# Swapping nanobody side chains against limonene-1,2-epoxide hydrolase

The target was limonene-1,2-epoxide hydrolase.

Target sequence: MTNNKRTIQKYMEGFRETDREKIQSCLTDDVEWEIPGLFHSRGRAAFNNHIVDPGFAGNPIISVTRMTEENDVVIAEGTVLATREDGTSLPLAFCDVFELENGKIRRLTSYLMETGKPASCSGV

Starting nanobody, numbered sequentially along the chain: QVQLQESGGGLVQAGGSLRLSCAASGSISSIYEMGWYRQAPGKEREFVAAIRRDGSTNYRDSVKGRFTISRDNAKNTVYLQMNSLKPEDTAVYYCAAHLITPYYFLEYWGQGTQVTVSS

Structure prediction before any mutation:
Amino acid sequence: MTNNKRTIQKYMEGFRETDREKIQSCLTDDVEWEIPGLFHSRGRAAFNNHIVDPGFAGNPIISVTRMTEENDVVIAEGTVLATREDGTSLPLAFCDVFELENGKIRRLTSYLMETGKPASCSGV
Amino acid sequence: QVQLQESGGGLVQAGGSLRLSCAASGSISSIYEMGWYRQAPGKEREFVAAIRRDGSTNYRDSVKGRFTISRDNAKNTVYLQMNSLKPEDTAVYYCAAHLITPYYFLEYWGQGTQVTVSS
């Protein structure tokens, strides 16, 4: 397993545990996060606003099914089982494109979709 | 958790104006979008307007030019200025907040505030 893939494993474990220090240790100071067509943030402080303690709902169950690497780009694919505010399950699939610099995440592009829903025109 | 409190609804004559407010509290730093939906009796809830963290806005076509969404970041409050109101705008208006994290998104709703436009 490459050093870049080890960084992504540590990052994912940080989110499984809601461990802010572990997540932050994987990021560059100027990290960028984008969800195309929806959302873009720049900087570690902005990224940290989105490390949310799930509270009563519990930590998400994150399963990384594949990591593919070329040069300093790692693509991680997988699923999440989260809990909505009303207690019902929220199943999701993700494809994250990580661009790394010196073993730390410089840019994340996220593709995230709810699964198990009938086809619809719902937002987000 | 996020809690949303709407206010500002009421009865108004056609052609009149109202301003709705929605104050957000709780874990608000992860909110990327806040907006308004409405539901008339016997109809499905429909999108009205939204404002994103970057200030960009989006509107239902039937309210463009009449409604304006804005935000006061210091108060964590969004507003819906509704001008040139029509009887068809009569509905319960709900505030919504959309949160996103790298691995999931959540949606929180207010209790709703009644807007009634008389002819």
């Amino acid at each position: 397993m490459t050093n870049n893939k080890r960084t992504i494993q540590k990052y994912m474990e940080g989110f499984r545990e809601t461990d802010r220090e572990k997540i932050q240790s994987c990021l560059t100071d100027d990290v960028e996060w984008e969800i195309p067509g929806l959302f873009h943030s720049r900087g570690r402080a902005a990224f940290n606003n989105h490390i949310v303690d799930p509270g009563f709902a519990g930590n998400p169950i994150i399963s990384v099914t594949r990591m593919t690497e070329e040069n300093d780009v790692v693509i991680a694919e997988g699923t999440v089982l989260a809990t909505r505010e009303d207690g019902t399950s929220l199943p999701l699939a993700f494809c994250d494109v990580f661009e790394l610099e010196n073993g730390k995440i410089r840019r994340l592009t996220s593709y995230l979709m709810e699964t198990g829903k009938p086809a619809s025109c719902s937002g987000v | 958790q996020v809690q949303l409190q709407e206010s500002g609804g009421g009865l108004v004559q056609a052609g009149g104006s109202l301003r709705l407010s929605c104050a957000a509290s709780g874990s608000i730093s992860s909110i990327y979008e806040m907006g308004w939906y409405r539901q008339a009796p016997g109809k499905e809830r429909e999108f009205v307007a939204a404002i994103r963290r970057d200030g960009s806005t989006n509107y239902r076509d039937s309210v463009k030019g009449r409604f304006t969404i804005s935000r006061d970041n210091a108060k964590n409050t969004v507003y819906l200025q509704m001008n040139s109101l029509k009887p068809e705008d009569t509905a319960v208006y709900y505030c919504a907040a959309h949160l996103i994290t790298p691995y999931y998104f959540l949606e929180y709703w207010g209790q709703g505030t009644q807007v009634t436009v008389s002819s």

Every structure and binding outcome here came from computation rather than measurement.

## 1. L106S

Binder L106, in the CDR3 loop, only grazed target T83, R84 and L90. The sequence containing L106S was predicted to bind more tightly than the start and became the reference, the best design so far.

Serine hydrogen-bonded to target D53 and rested against F56. Elsewhere, binder S30 bonded to the backbone of target N49, while binder L99 and T101 met target D53 and I51, respectively. A small hydroxyl side chain probably suited the acidic neighbor better than an underused hydrophobic one.

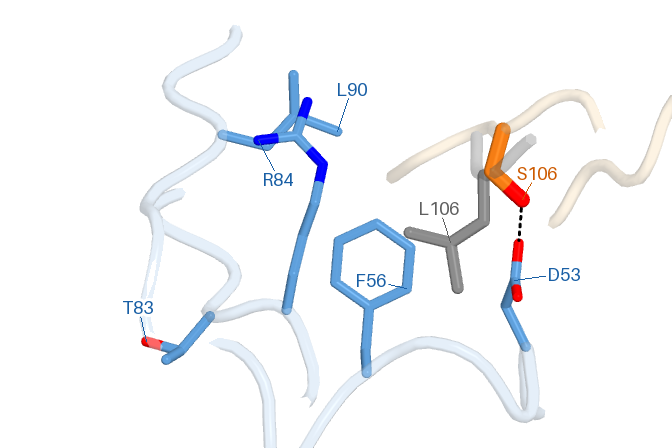
L106S beside target D53, F56 and L90, with the old side chain gray, the new one orange and target residues blue. Dashes in these pictures mark polar contacts in a single prediction; a bond that most other predictions lack is treated as absent in the text.

## 2. Y103G and F105I

Binder Y103 sat among target Y11, M12, F15, I62, V80 and F94, hydrogen-bonding to Y11 and D96. Its CDR3 neighbor F105 touched target L92, L112 and E114. Were Y103G and F105I adopted, the prediction said, the target would be held far more weakly. The reference stayed.

No reliable bound arrangement emerged. Emptying the tyrosine's largely hydrophobic pocket was a plausible cause, although this mutant could not separate the swaps.

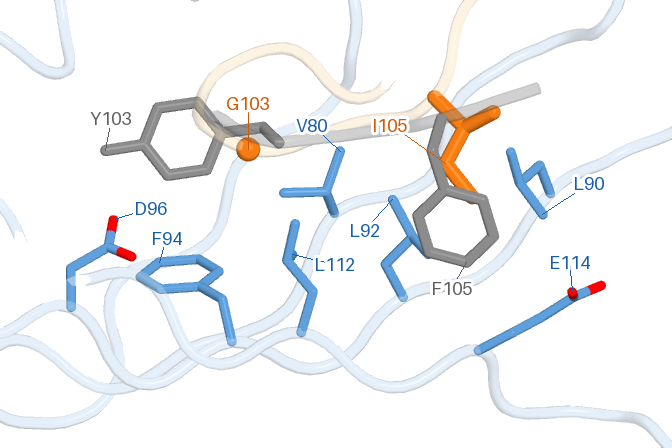
Y103G and F105I near target V80, L92, F94, D96 and L112.

## 3. I100D and P102I

In CDR3, binder I100 lay against target W33 and I35, its backbone bonding to H50, while binder P102 touched target F15, W33 and F47. Against the target, the I100D and P102I mutant performed far worse than the reference in the prediction and was dropped.

Its placement was too uncertain to read contacts from. Charge beside hydrophobic residues, loss of proline's rigidity, or both could have been responsible.

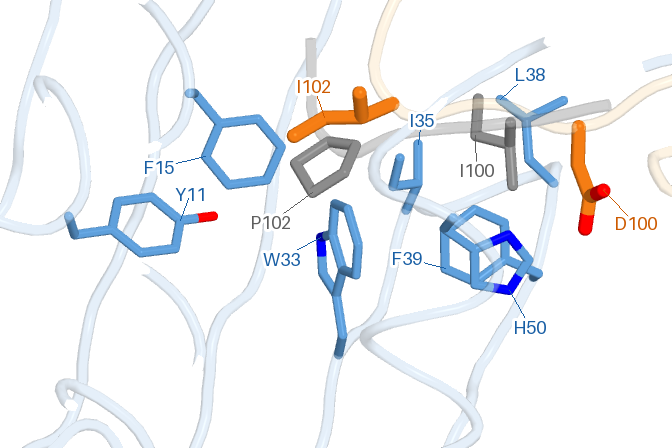
I100D and P102I with target F15, W33, I35 and H50.

## 4. T101G

Binder T101, between those positions, contacted target H50, I51 and V52. Upon T101G, the complex was predicted to form more readily, and this mutant became the reference.

Glycine only brushed target W33, H50 and L112. However, binder S30 and P102 now touched target H50, and binder Y104 bonded to its backbone. Binder S30, L99 and Y104 lost their respective contacts with target N49, D53 and P60. Removing a side chain may have let the loop settle around target H50, a gain made through the neighbors.

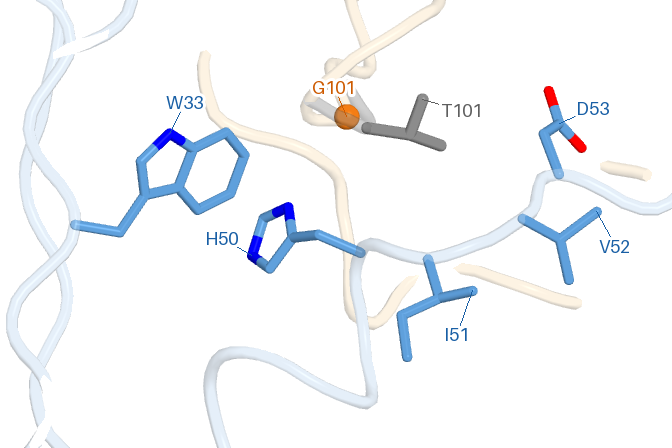
T101G alongside target W33, H50, I51 and V52.

## 5. I100R and Y104V

Binder I100 now touched target I35 and F39, and binder Y104 lay against target H50, V52, D53 and F56. With I100R and Y104V entered, predicted affinity worsened sharply, and neither swap was kept.

The nanobody could not be placed with confidence. Arginine may have been too long and charged for a hydrophobic patch, while valine gave up a broad aromatic face.

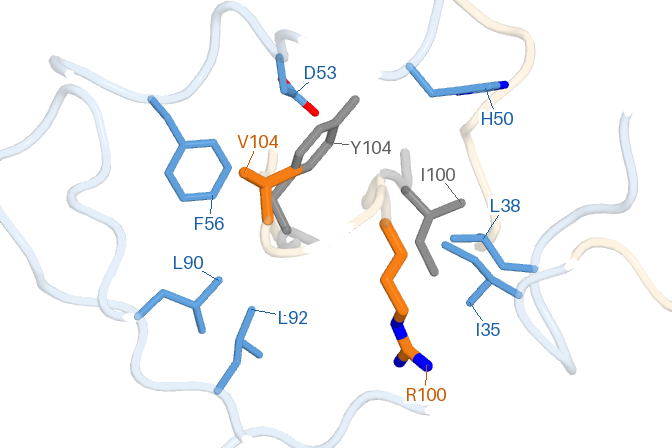
I100R and Y104V near target I35, H50, D53 and F56.

## 6. I100F

This swap put a ring where binder I100 met target I35 and F39. The sequence containing I100F was computed to bind more loosely than the reference, so isoleucine remained.

Phenylalanine kept target I35 and the backbone bond to H50, but touched L38 instead of F39. Binder S30 traded its contact with target H50 for a bond to the N49 backbone. Hydrophobicity alone seemed insufficient: a rigid ring probably fitted less well than a branched chain.

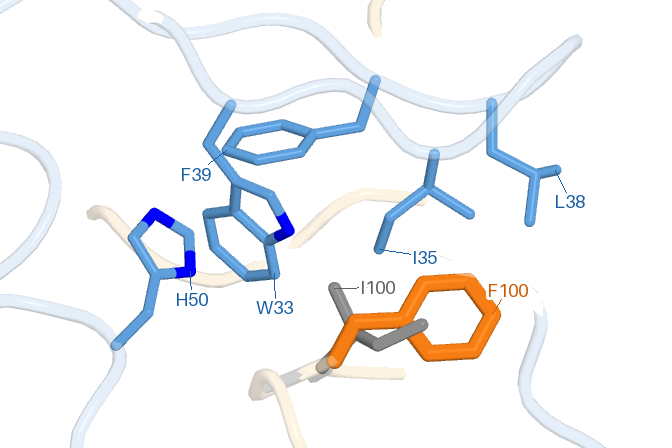
I100F among target I35, L38, F39 and H50.

## 7. P102I and Y104S

Binder P102 nestled against target F15, W33, F47 and H50, while binder Y104 covered target H50, V52, D53 and F56. Adopting P102I and Y104S was expected to weaken the hold on the target greatly, so both were set aside.

Isoleucine retained proline's partners and added a backbone bond to target H50. Serine kept only target F56, and binder Y103 lost its packing against target Y11. The missing ring at 104 offered one explanation, though a less constrained loop could also have contributed.

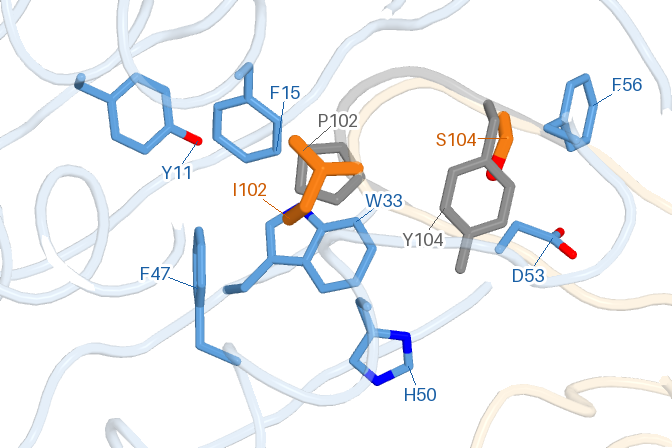
P102I and Y104S with target F15, W33, F47, H50 and F56.

## 8. F105R

Binder F105 rested on target L92, L112 and M113. Against the target, the F105R mutant performed about on par with the reference in the prediction, and phenylalanine was retained.

Arginine touched target L112 and hydrogen-bonded to its backbone, but gave up L92 and M113. Binder I100 also lost target F39. The new bond may have offset the reduced packing, suggesting that this position did not require a ring.

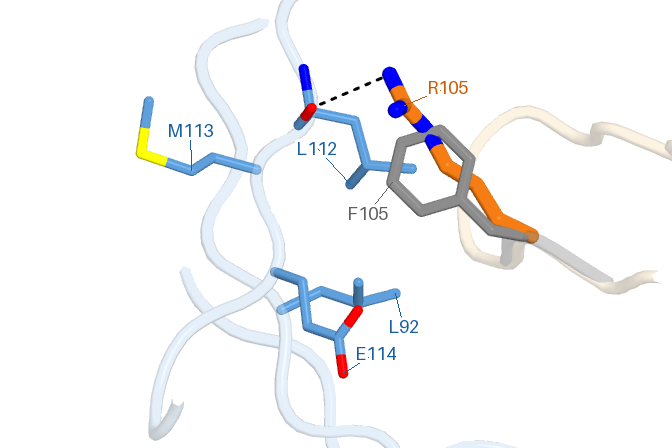
F105R beside target L92, L112, M113 and E114.

## 9. P102D

Aspartate replaced binder P102 amid the rings of target F15, W33, F47 and H50. Upon P102D, the modelled complex formed far less readily, leaving the reference unchanged.

Aspartate bonded to target Y11 and, backbone to backbone, to H50, but packed only against F15 and F47. Binder I100 lost target F39 and its own bond to H50. Stripping water from a charged group in aromatic surroundings probably cost more than the new hydrogen bonds repaid.

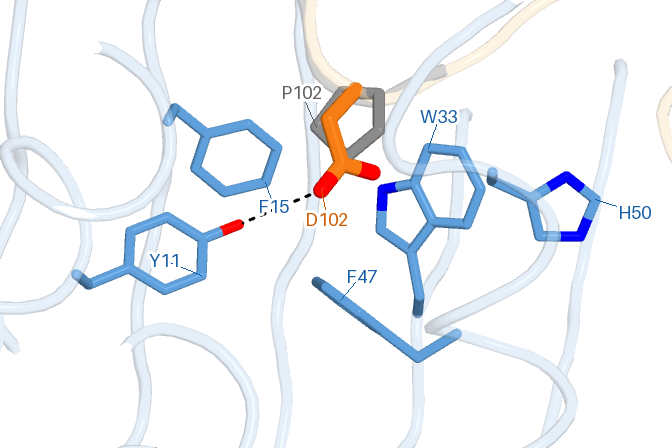
P102D among target Y11, F15, W33, F47 and H50.

## 10. S106V

Binder S106 hydrogen-bonded to target D53. With S106V in place, computed affinity fell steeply, and serine stayed.

Valine found no lasting partner. Binder P102 and Y104 stopped packing against target H50, although Y104 gained a bond to the backbone of target V52. Valine's side chain cannot hydrogen-bond, and its branching may also have disturbed the loop.

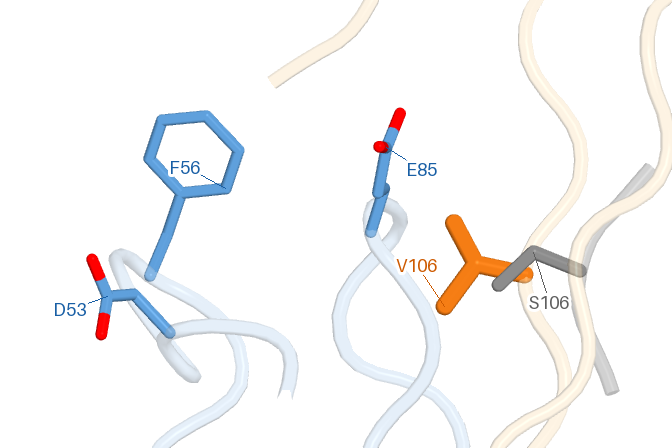
S106V near target D53, F56 and E85.

## 11. Y103K and F105S

Binder Y103 occupied its pocket and bonded to target D96, while binder F105 touched target L92, L112 and M113. The sequence containing Y103K and F105S was predicted to bind far more loosely than the reference and was discarded.

No dependable structure of the complex resulted. Lysine could in principle pair with an aspartate, but probably could not fill a ring's space. The share due to F105S remained unknown.

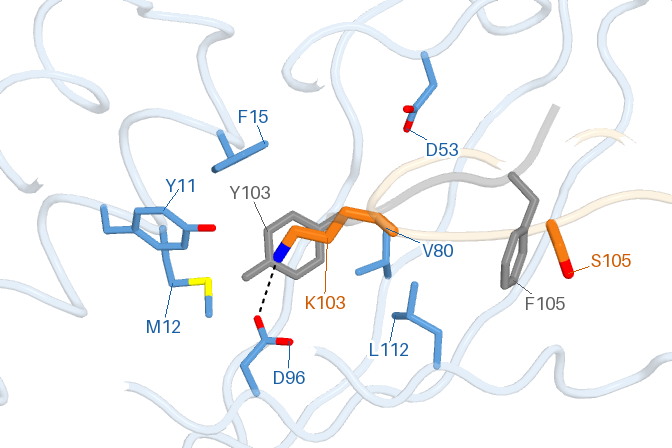
Y103K and F105S with target Y11, F15, V80, D96 and L112.

## 12. I100L

Binder I100, against target I35 and F39, was exchanged for its isomer. Were I100L adopted, the target would be held about equally tightly, according to the prediction. The reference kept isoleucine.

Leucine preserved those contacts and the backbone bond to target H50, and also reached W33. Binder Q1 touched target G55. The site apparently accepted either branched hydrophobic shape, and the extra contacts brought no clear benefit.

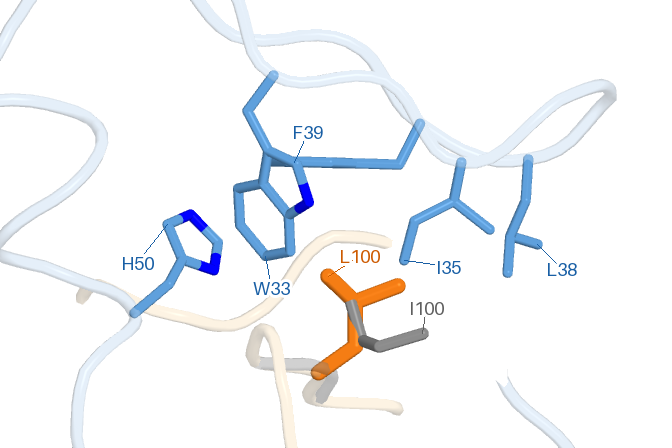
I100L beside target W33, I35, F39 and H50.

## 13. Y104V

Binder Y104 bonded to the backbone of target H50 and lay across H50, V52, D53 and F56. Against the target, the Y104V mutant was predicted to perform worse than the reference and was not kept.

Valine reached only target V52. Binder P102 lost target H50 and binder S106 lost its bond to target D53, although binder Y108 gained one to target E85. The large ring probably both covered target surface and steadied its neighbors.

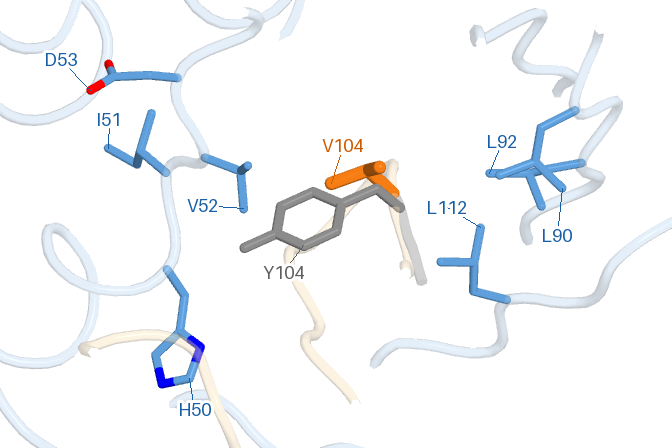
Y104V alongside target H50, I51, V52 and D53.

## 14. Y103V

Binder Y103 touched target Y11, M12, F15, I62, V80 and F94 and bonded to D96. Upon Y103V, the complex was computed to form far less readily, so tyrosine was retained.

Valine contacted only target Y11 and F15. The nanobody shifted, and its I100 lost the backbone bond to target H50. This single swap suggested that the pocket needed a long, bulky occupant, without separating the ring's contribution from the hydroxyl's.

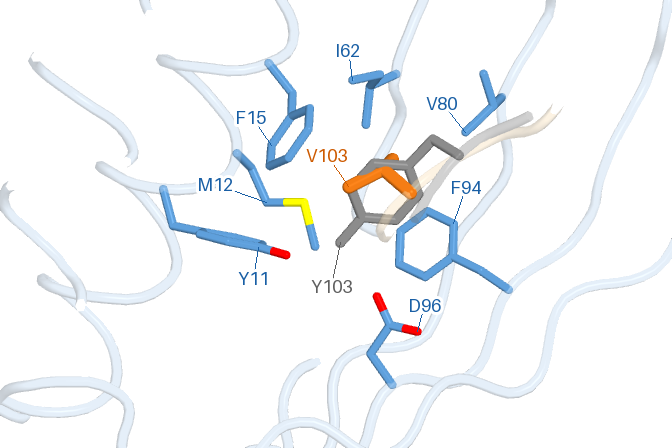
Y103V among target Y11, M12, F15, I62, V80, F94 and D96.

## 15. S106L

Leucine returned in place of binder S106, the partner of target D53. With S106L entered, predicted affinity worsened greatly, and the reference stood.

Leucine merely skimmed target V52, and binder P102 lost target F47 and H50. As with valine, the likely problem was hydrophobic bulk where a small hydrogen-bond donor had fitted.

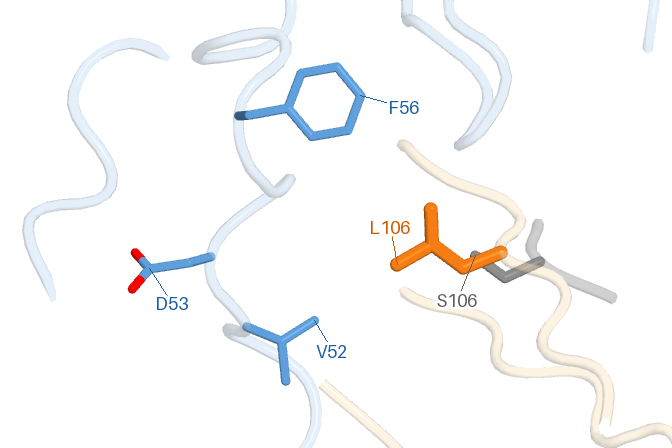
S106L near target V52, D53 and F56.

## 16. S29A and L99G

Binder S29, in CDR1, touched target N49, while binder L99, in CDR3, scarcely reached target D53. The sequence containing S29A and L99G was predicted to bind more tightly and became the reference.

Both new residues kept much the same contacts. Elsewhere, binder S30 left target H50 and bonded to D53, while binder Y104 and Y108 bonded to the backbones of target V52 and G55, respectively. Smaller residues may have let the loops adjust, but neither swap could be credited alone.

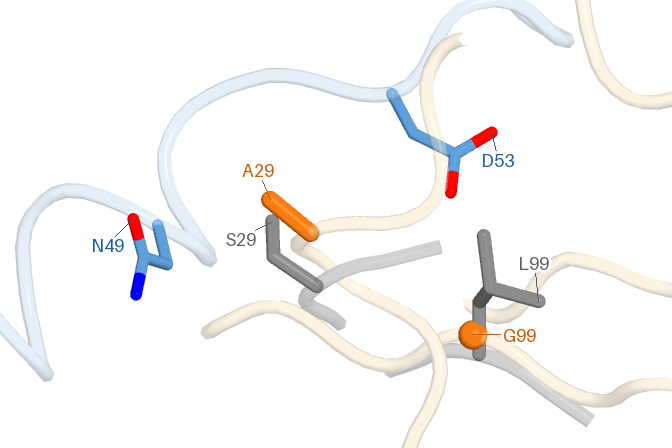
S29A and L99G with target N49 and D53.

## 17. S106G

This swap removed the side chain of binder S106, which bonded to target D53. Adopting S106G was expected to weaken the hold on the target, so serine was carried forward.

Glycine made only glancing contact with target D53 and F56, although binder Y103 gained a bond to target Y11. The loss was milder than with valine or leucine, suggesting that small size and the hydroxyl both mattered.

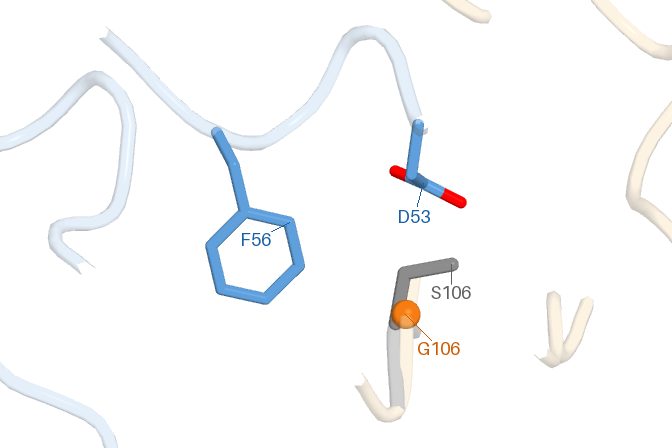
S106G beside target D53 and F56.

## 18. Y104F

Binder Y104 touched target H50, V52, D53 and F56 and bonded to the backbones of H50 and V52. Against the target, the Y104F mutant was predicted to perform roughly as well as the reference, which kept tyrosine.

Phenylalanine preserved the packing without the hydrogen bonds. Together with the loss on Y104V, this implied that the ring mattered more than those bonds.

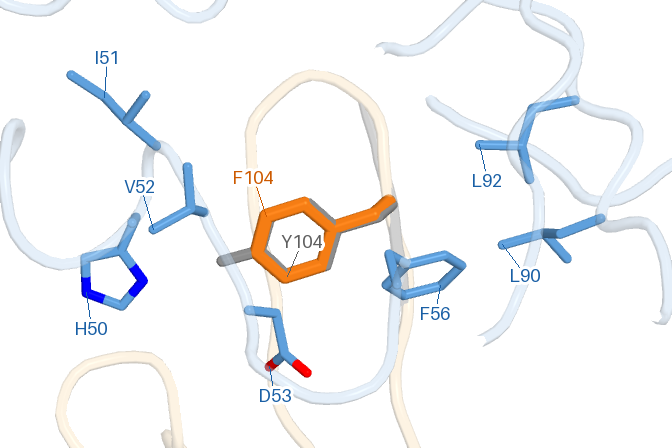
Y104F alongside target H50, V52, D53 and F56.

## The resulting design

The best design overall was mutant 16, carrying S29A, L99G, T101G and L106S. It was predicted to bind far better than the start, with a confidently modelled interface.

Final sequence: QVQLQESGGGLVQAGGSLRLSCAASGSIASIYEMGWYRQAPGKEREFVAAIRRDGSTNYRDSVKGRFTISRDNAKNTVYLQMNSLKPEDTAVYYCAAHGIGPYYFSEYWGQGTQVTVSS

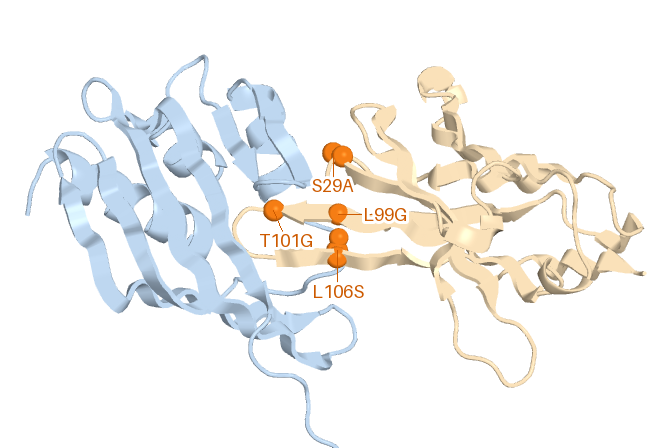
The whole final complex, with the target pale blue, the binder pale orange and side chains that differ from the start as orange spheres.

## What the predictions favored

CDR3 carried most of the interface. The predictions favored tyrosine at binder 103, filling a hydrophobic pocket and reaching target D96, and proline at binder 102, against the target's aromatic cluster. They preferred isoleucine or leucine at binder 100, tyrosine or phenylalanine at 104, and serine at 106 to bond with target D53. Glycine was favored at binder 101, as were alanine at 29 and glycine at 99 when tried together. Binder 105 tolerated either phenylalanine or arginine.

The binder swaps to avoid, by these predictions, were a small residue at 103 or 104, an acid at 102, phenylalanine at 100, and hydrophobic bulk or glycine at 106. Charged residues at 100 or 103 also looked unfavorable, though they were tried only alongside other swaps.